# Shaping a nanobody interface against PHLDB1

The nanobody covers a surface of human Pleckstrin homology-like domain family B member 1 (PHLDB1) formed mainly by a helix, a neighbouring strand and the adjoining loops. The patch mixes charged side chains, mostly acidic, with hydrophobic and aromatic ones.

Target sequence: SKVCRGYLVKMGGKIKSWKKRWFVFDRLKRTLSYYVDKHETKLKGVIYFQAIEEVYYDHLRSAAKKRFFRFTMVTESPNPALTFCVKTHDRLYYMVAPSAEAMRIWMDVIVTGAE

Starting nanobody, the first working design: EVQLVESGGGLVQPGGSLRLSCAASGFDFMLYWMSWVRQAPGKGLEWIGRIYIEGSTNYNPSLKSLVTISRDNSKNTLYLQMNSLRAEDTATYYCATYRRFIKNPKTGETTWYMDVWGQGTTVTVSS

Co-folded model of the target and the binder:
């Protein structure tokens, strides 16, 4: 798909709390943007495809390693089973999908955009 | 325990077709990117292709006309269909899981971390 839209819950950047954001994946613009809500009038951030360094799911395996911070953030997710990670050079984004189907779609579109 | 078990290998004549299976267990199959790789006798590993979670594919350009990868999430099974087989396709064929996509920030090169592999199934193409 060229565009994918939907709500994801993400950990905030400065204030560490889980926030619902409207995400817009745009293959032509090569961006993953997020807004306050579905009206797309207040942009909260942009993740450029070229800035994406990692995409992964395996919160339980990652939690078994020396990365206590990532373990704590994933285990504090409102739904750890539906949480995946996108890493850029300056930030690790934790995102929670509303369903397993949504998670599959979002992980695929983000990875294919970043390739 | 995470396991991948390949099957369906055997002897096939040149020009023939063969379908390989990879049975997965011990993990939530439908949340994983999967791949096929092969190793011809005396040669290094050759990546065949990758299937994304929702079923789209990306193939090694040199093998693209030969192969089709598919998955059946209800059966936790990955498939490799091979057609118009040649003697040079004789190899042990492995399936593998991916858990992590990594891109080198300096070069843009992508790496897919393959952390679980099957034991392989051998295909021999000979008359």
């Amino acid at each position: 798909s060229k565009v994918c839209r939907g709500y994801l819950v993400k950990m905030g950047g400065k204030i560490k709390s889980w926030k619902k954001r409207w995400f817009v994946f745009d293959r032509l613009k090569r961006t993953l943007s997020y807004y306050v809500d579905k009206h797309e009038t207040k942009l909260k951030g942009v993740i450029y495809f070229q800035a994406i360094e990692e995409v992964y799911y395996d919160h339980l395996r990652s939690a078994a390693k020396k990365r206590f911070f990532r373990f704590t953030m994933v285990t504090e997710s409102p739904n750890p089973a539906l949480t995946f990670c996108v890493k850029t050079h300056d930030r690790l984004y934790y995102m929670v999908a509303p369903s397993a189907e949504a998670m599959r779609i979002w992980m695929d579109v983000i990875v294919t955009g970043a390739e | 325990e995470v396991q991948l078990v390949e099957s369906g290998g055997g002897l096939v004549q040149p020009g023939g077709s063969l379908r390989l299976s990879c049975a997965a267990s011990g993990f939530d199959f439908m949340l994983y990117w999967m791949s096929w790789v092969r190793q011809a006798p005396g040669k290094g590993l050759e990546w065949i292709g990758r299937i994304y979670i929702e079923g789209s594919t990306n193939y090694n350009p040199s093998l693209k006309s030969l192969v089709t990868i598919s998955r059946d999430n209800s059966k936790n099974t990955l498939y490799l269909q091979m057609n118009s087989l040649r003697a040079e396709d004789t190899a042990t064929y492995y399936c593998a899981t991916y858990r992590r996509f990594i891109k080198n920030p300096k070069t843009g090169e992508t790496t897919w971390y393959m952390d679980v592999w099957g034991q392989g199934t051998t295909v021999t193409v000979s008359s």

Residues are numbered sequentially along each chain, not by an antibody scheme. All structures and outcomes here are predictions from a model, and none has been checked by experiment.

## Design 1

What happens when the binder takes p.Tyr52His and p.Ile53Gln, both in CDR2?

Result: The pair is predicted to diminish binding sharply, and the working design is unchanged. Binder Tyr52 lies against target Thr112 and Glu115 and hydrogen-bonds to the latter, while binder Ile53 rests on target Arg104 and Asp108. The variant cannot be placed reliably, so its contacts are unknown. Histidine's shorter reach or glutamine's greater flexibility may loosen the fit to the helix, but their effects cannot be separated.

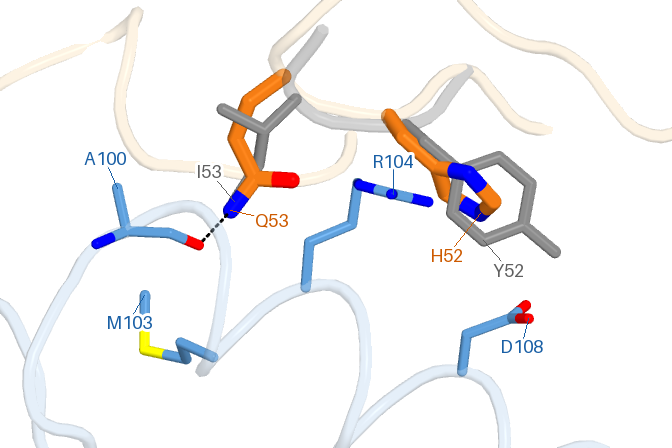
Substitutions p.Tyr52His and p.Ile53Gln, with the old binder laid onto the new pose, old side chains in gray, new ones in orange and target Ala100, Met103, Arg104 and Asp108 in blue. In every panel, a dashed line is a polar contact in that particular model; the text goes by what most predictions agree on, which may be fewer bonds.

## Design 2

How does the binder fare with p.Met30Ser in CDR1 and p.Tyr52Ser in CDR2?

Result: It underperforms by a wide margin in silico and is set aside. In the working design, binder Met30 leans on target Arg104, and binder Tyr52 reaches target Thr112 and Glu115. No dependable complex emerges with the serines, which are probably too short to fill the same space. This design and the previous one both remove Tyr52, which suggests that it matters, although neither changes it alone.

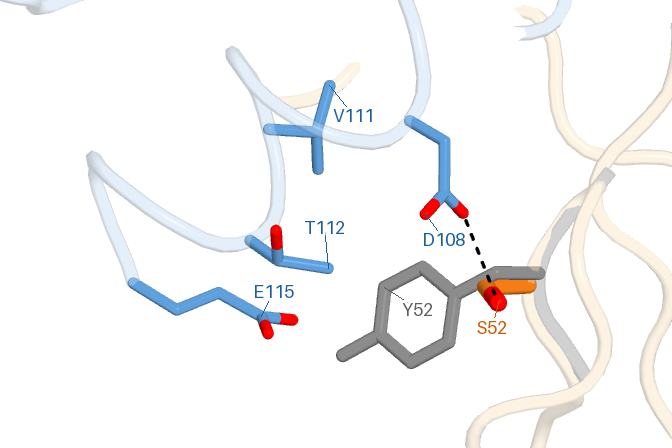
Substitution p.Tyr52Ser with target Asp108, Val111, Thr112 and Glu115.

## Design 3

What follows from combining p.Met30Asp in CDR1 with p.Glu54Gln in CDR2?

Result: The combination is expected to help, and both substitutions enter the working design. Binder Asp30 forms a salt bridge with target Arg104, where methionine offers only packing. Binder Gln54 gives up glutamate's salt bridge to that arginine, but still touches target Arg104 and Ile105, keeps the backbone hydrogen bond to target Asp108 and now packs against it too. The binder's negative charge may be better placed at position 30, away from the acidic target Asp108, though either substitution could account for the gain.

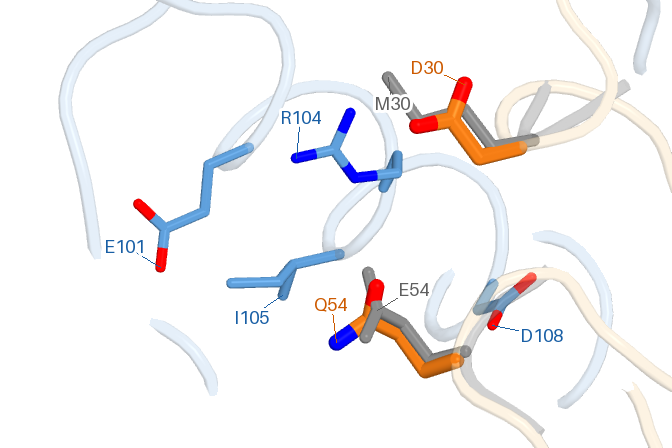
Substitutions p.Met30Asp and p.Glu54Gln with target Glu101, Arg104, Ile105 and Asp108.

## Design 4

What does p.Tyr98Asp do at the base of CDR3?

Result: It is predicted to boost binding and is carried forward. Binder Tyr98 has no consistent contact with the target, and Asp98 only grazes target Tyr57. Elsewhere, binder Trp33 gains packing against that tyrosine, binder Trp112 trades packing for a hydrogen bond with target Glu115, and binder Ile53 stops packing against target Asp108. The direct contacts explain little, but removing a bulky ring may let nearby loops settle differently.

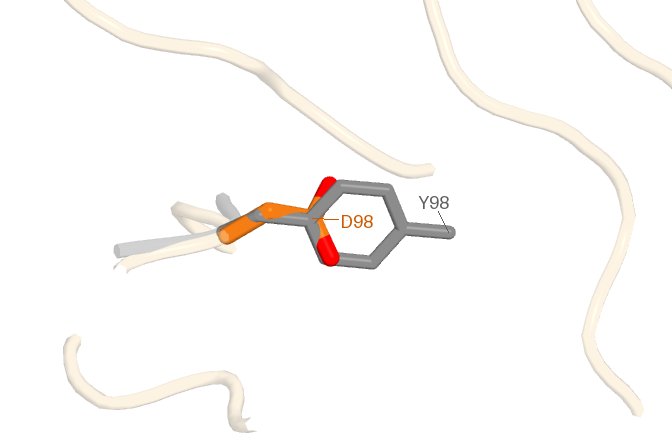
Substitution p.Tyr98Asp, with no target residue close enough to be drawn.

## Design 5

How does p.Lys103Gln in CDR3 compare with the working design?

Result: This substitution is expected to hurt, so lysine stays. Binder Lys103 hydrogen-bonds to the backbone of target Phe49 and Ala114, and its own backbone pairs with that of target Glu53. Gln103 keeps the Glu53 and Ala114 bonds but exchanges Phe49 for target Ile52. Since hydrogen bonding persists, the lost charge is a plausible cause: backbone carbonyl oxygens generally attract a cation more strongly than a neutral amide.

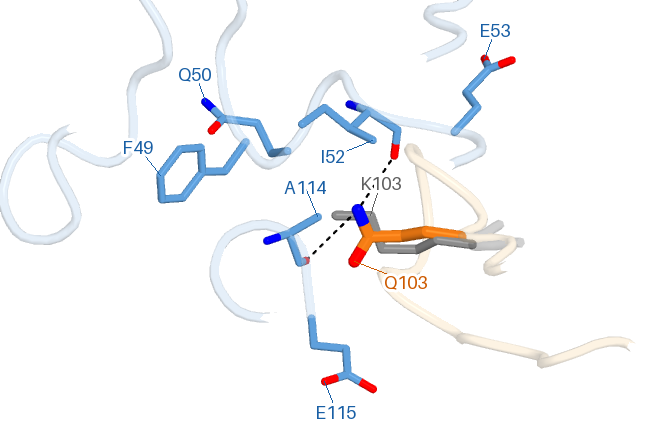
Substitution p.Lys103Gln with target Phe49, Ile52, Glu53 and Ala114.

## Design 6

What is the effect of p.Phe101Ser in CDR3?

Result: The design probably underperforms in silico and is not adopted. Binder Phe101 makes a backbone hydrogen bond with target Val55 and nestles among target Val55, Val111, Ala114 and Glu115, bridging strand and helix. Serine preserves the hydrogen bond but loses the packing, likely leaving a largely hydrophobic patch uncovered. Binder Tyr32 and Trp33 also stop packing against target Tyr57, and binder Arg50 loses its salt bridge to target Glu115.

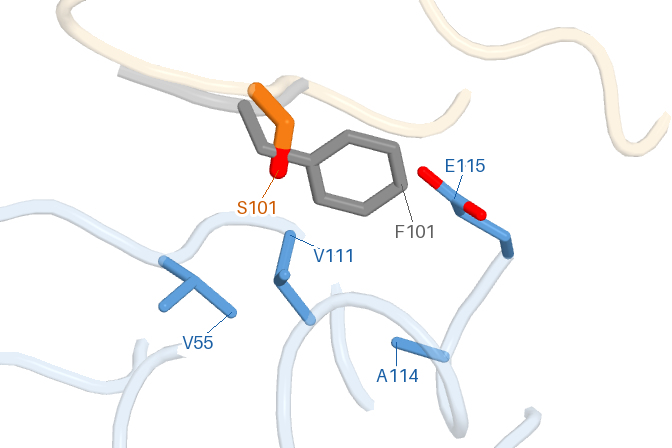
Substitution p.Phe101Ser with target Val55, Val111, Ala114 and Glu115.

## Design 7

What does p.Phe101Val do at the same CDR3 position?

Result: Valine is predicted to diminish binding greatly, and Phe101 remains. The phenylalanine ring spans target Val55 and Val111, whereas the variant has no trustworthy placement on the target. Hydrophobicity alone therefore seems insufficient, perhaps because valine is short and branches close to the backbone. The contacts do not explain why it fares worse than serine.

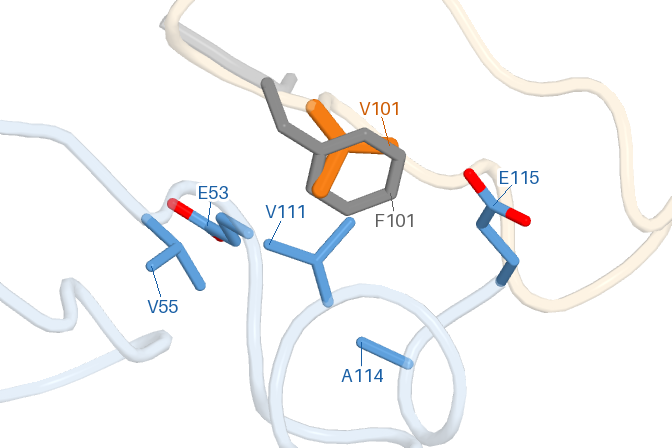
Substitution p.Phe101Val with target Glu53, Val55, Val111, Ala114 and Glu115.

## Design 8

How does the binder respond to p.Lys103Arg in CDR3?

Result: Arginine outperforms lysine in silico and joins the working design. Binder Arg103 retains the hydrogen bonds to the backbone of target Phe49, Glu53 and Ala114, adds another to that of target Ile52, and lies along Glu53. Binder Trp112 also regains packing with target Glu115. The broad guanidinium group appears to reach the partners of both lysine and glutamine while keeping a positive charge.

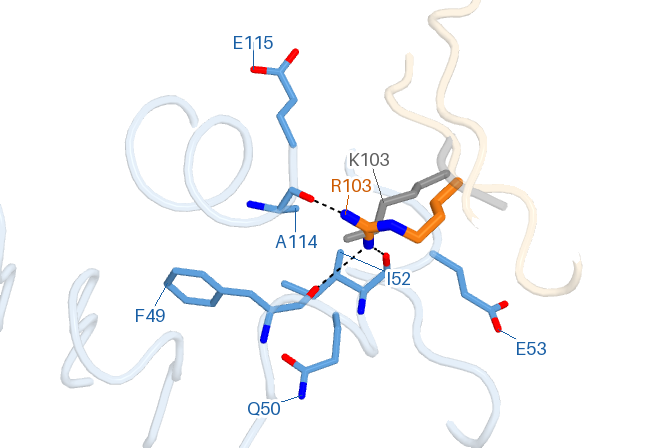
Substitution p.Lys103Arg with target Phe49, Ile52, Glu53 and Ala114.

## Design 9

What happens when CDR3 receives p.Arg99Asn and p.Arg100Gln together?

Result: Predicted binding is about the same, and the working design keeps both arginines. Binder Arg99 forms a salt bridge with target Asp58 and rests on target Tyr57, while Asn99 merely brushes that stretch. At binder position 100, glutamine replaces the salt bridge to target Glu54 with hydrogen bonds to target Glu54 and Arg61, and stays against target Tyr56. The salt bridges may contribute little, or new contacts, including binder Tyr113 against target Arg61, may offset their loss.

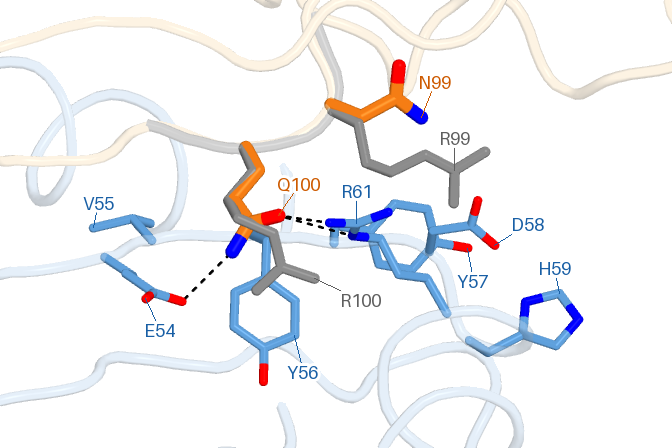
Substitutions p.Arg99Asn and p.Arg100Gln with target Glu54, Tyr56, Tyr57, Asp58 and Arg61.

## Design 10

What comes of pairing p.Trp33Val in CDR1 with p.Arg100Asp in CDR3?

Result: The pair is expected to hurt severely, and neither substitution is kept. Binder Trp33 touches target Tyr57, Met107 and Val111, and hydrogen-bonds to target Asp108 and, through its backbone, to Tyr57. Binder Arg100 forms a salt bridge with target Glu54. The variant's position on the target is uncertain. Valine would lack the indole's surface and hydrogen-bond donor, and aspartate would face a like charge, so either or both may be responsible.

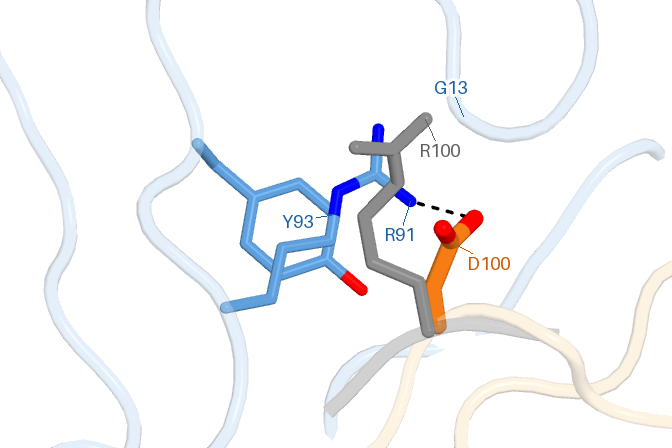
Substitution p.Arg100Asp, with the old binder laid onto the new pose, beside target Gly13, Arg91 and Tyr93.

## Design 11

How does p.Arg103Trp in CDR3 fare?

Result: Tryptophan underperforms heavily in silico, so Arg103 stays. Arginine bonds to the backbone of target Phe49, Ile52 and Ala114, and no reliable complex is found with its replacement. A rigid, uncharged indole probably cannot fit or satisfy this polar site, consistent with lysine and arginine both ranking above glutamine.

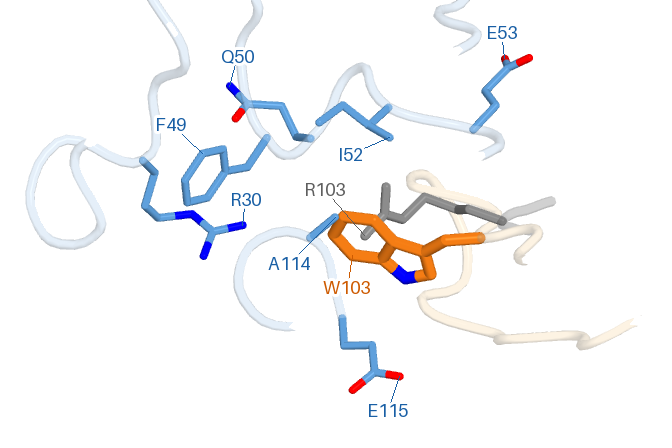
Substitution p.Arg103Trp with target Arg30, Phe49, Ile52, Glu53 and Ala114.

## Design 12

What is the effect of p.Ile53Thr in CDR2 together with p.Arg100Lys in CDR3?

Result: Together they are predicted to boost binding, and both pass into the working design. Binder Ile53 rests on target Arg104 and Met107, with a backbone hydrogen bond to target Asp108. Thr53 keeps that bond, packs against Arg104 and Asp108, and adds hydrogen bonds to Asp108 and the backbone of Arg104. Binder Tyr52 shifts its packing from target Glu115 to Asp108. Binder Lys100 preserves arginine's salt bridge to target Glu54 and contact with target Tyr56. The threonine hydroxyl looks well suited to this polar part of the helix, but the gain can be assigned only to the pair.

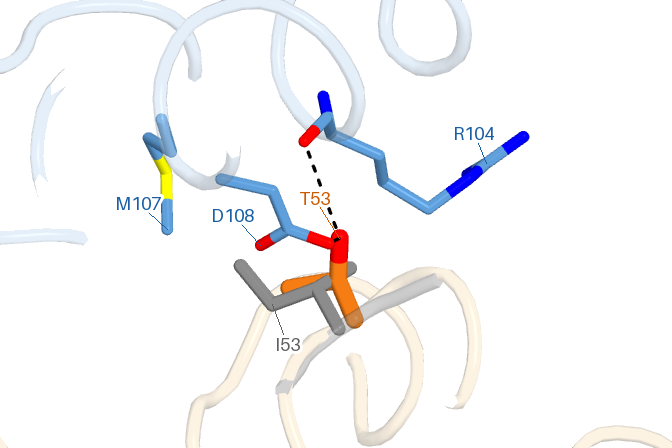
Substitution p.Ile53Thr with target Arg104, Met107 and Asp108.

## Design 13

What does p.Gln54Arg do in CDR2?

Result: The variant performs about equally in silico, and Gln54 is retained. Both binder residues touch target Arg104 and make a backbone hydrogen bond to target Asp108, though arginine packs against target Ile105 in place of Asp108. Elsewhere, binder Asp115 gains a salt bridge with target Arg61, while CDR1 loses packing with target His59 and Ala100. The position may tolerate the change because its hydrogen bond comes from the backbone.

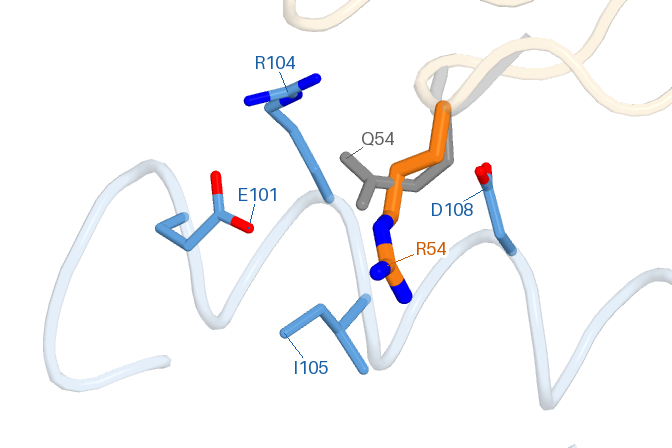
Substitution p.Gln54Arg with target Glu101, Arg104, Ile105 and Asp108.

## Design 14

How does p.Phe101Tyr in CDR3 compare with the working design?

Result: It is expected to make little difference, so phenylalanine stays. Binder Tyr101 keeps the backbone bond with target Val55 and the packing against target Val55, Val111, Ala114 and Glu115. It adds a hydrogen bond to the backbone of Ala114, but binder Arg103 loses its bonds to target Phe49 and Ala114 while gaining another to target Gln50. These changes may cancel, leaving the shared aromatic ring as the feature that matters.

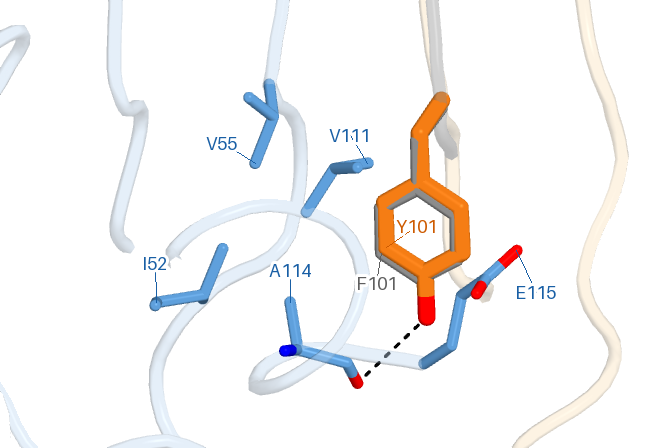
Substitution p.Phe101Tyr with target Ile52, Val55, Val111, Ala114 and Glu115.

## What the predictions favor

The best overall is design 12, which far outperforms the starting nanobody in silico and has a confidently predicted interface. It carries p.Met30Asp, p.Ile53Thr, p.Glu54Gln, p.Tyr98Asp, p.Arg100Lys and p.Lys103Arg.

Final sequence: EVQLVESGGGLVQPGGSLRLSCAASGFDFDLYWMSWVRQAPGKGLEWIGRIYTQGSTNYNPSLKSLVTISRDNSKNTLYLQMNSLRAEDTATYYCATDRKFIRNPKTGETTWYMDVWGQGTTVTVSS

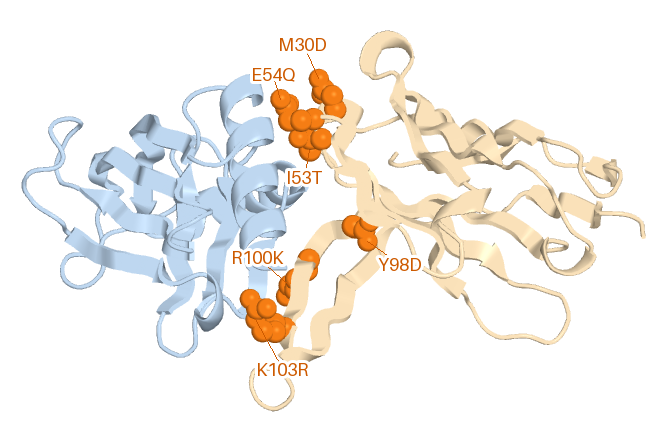
The whole final complex, with the target in pale blue, the binder in pale orange and side chains that differ from the start as orange spheres.

The clearest preferences lie in CDR3, whose backbone pairs with the target strand at Glu53 and Val55. The predictions favor phenylalanine or tyrosine at binder position 101, covering target Val55 and Val111, and a cation, preferably arginine, at binder position 103, bonding to the target backbone. They also prefer aspartate to tyrosine at binder position 98, possibly for indirect reasons.

Along the helix, the evidence comes mostly from paired substitutions and is less specific. It favors an acid at binder position 30 facing target Arg104, a small hydroxyl side chain at binder position 53 beside target Asp108, and keeping binder Trp33 and Tyr52, whose rings supply both packing and hydrogen bonds. Binder position 54 accepts glutamine or arginine, and positions 99 and 100 tolerate neutral amides together.

In the binder, the predictions argue against small side chains at 101 and against glutamine or tryptophan at 103. Less certainly, they disfavor shrinking Trp33 or Tyr52 and placing an acid at position 100, opposite target Glu54.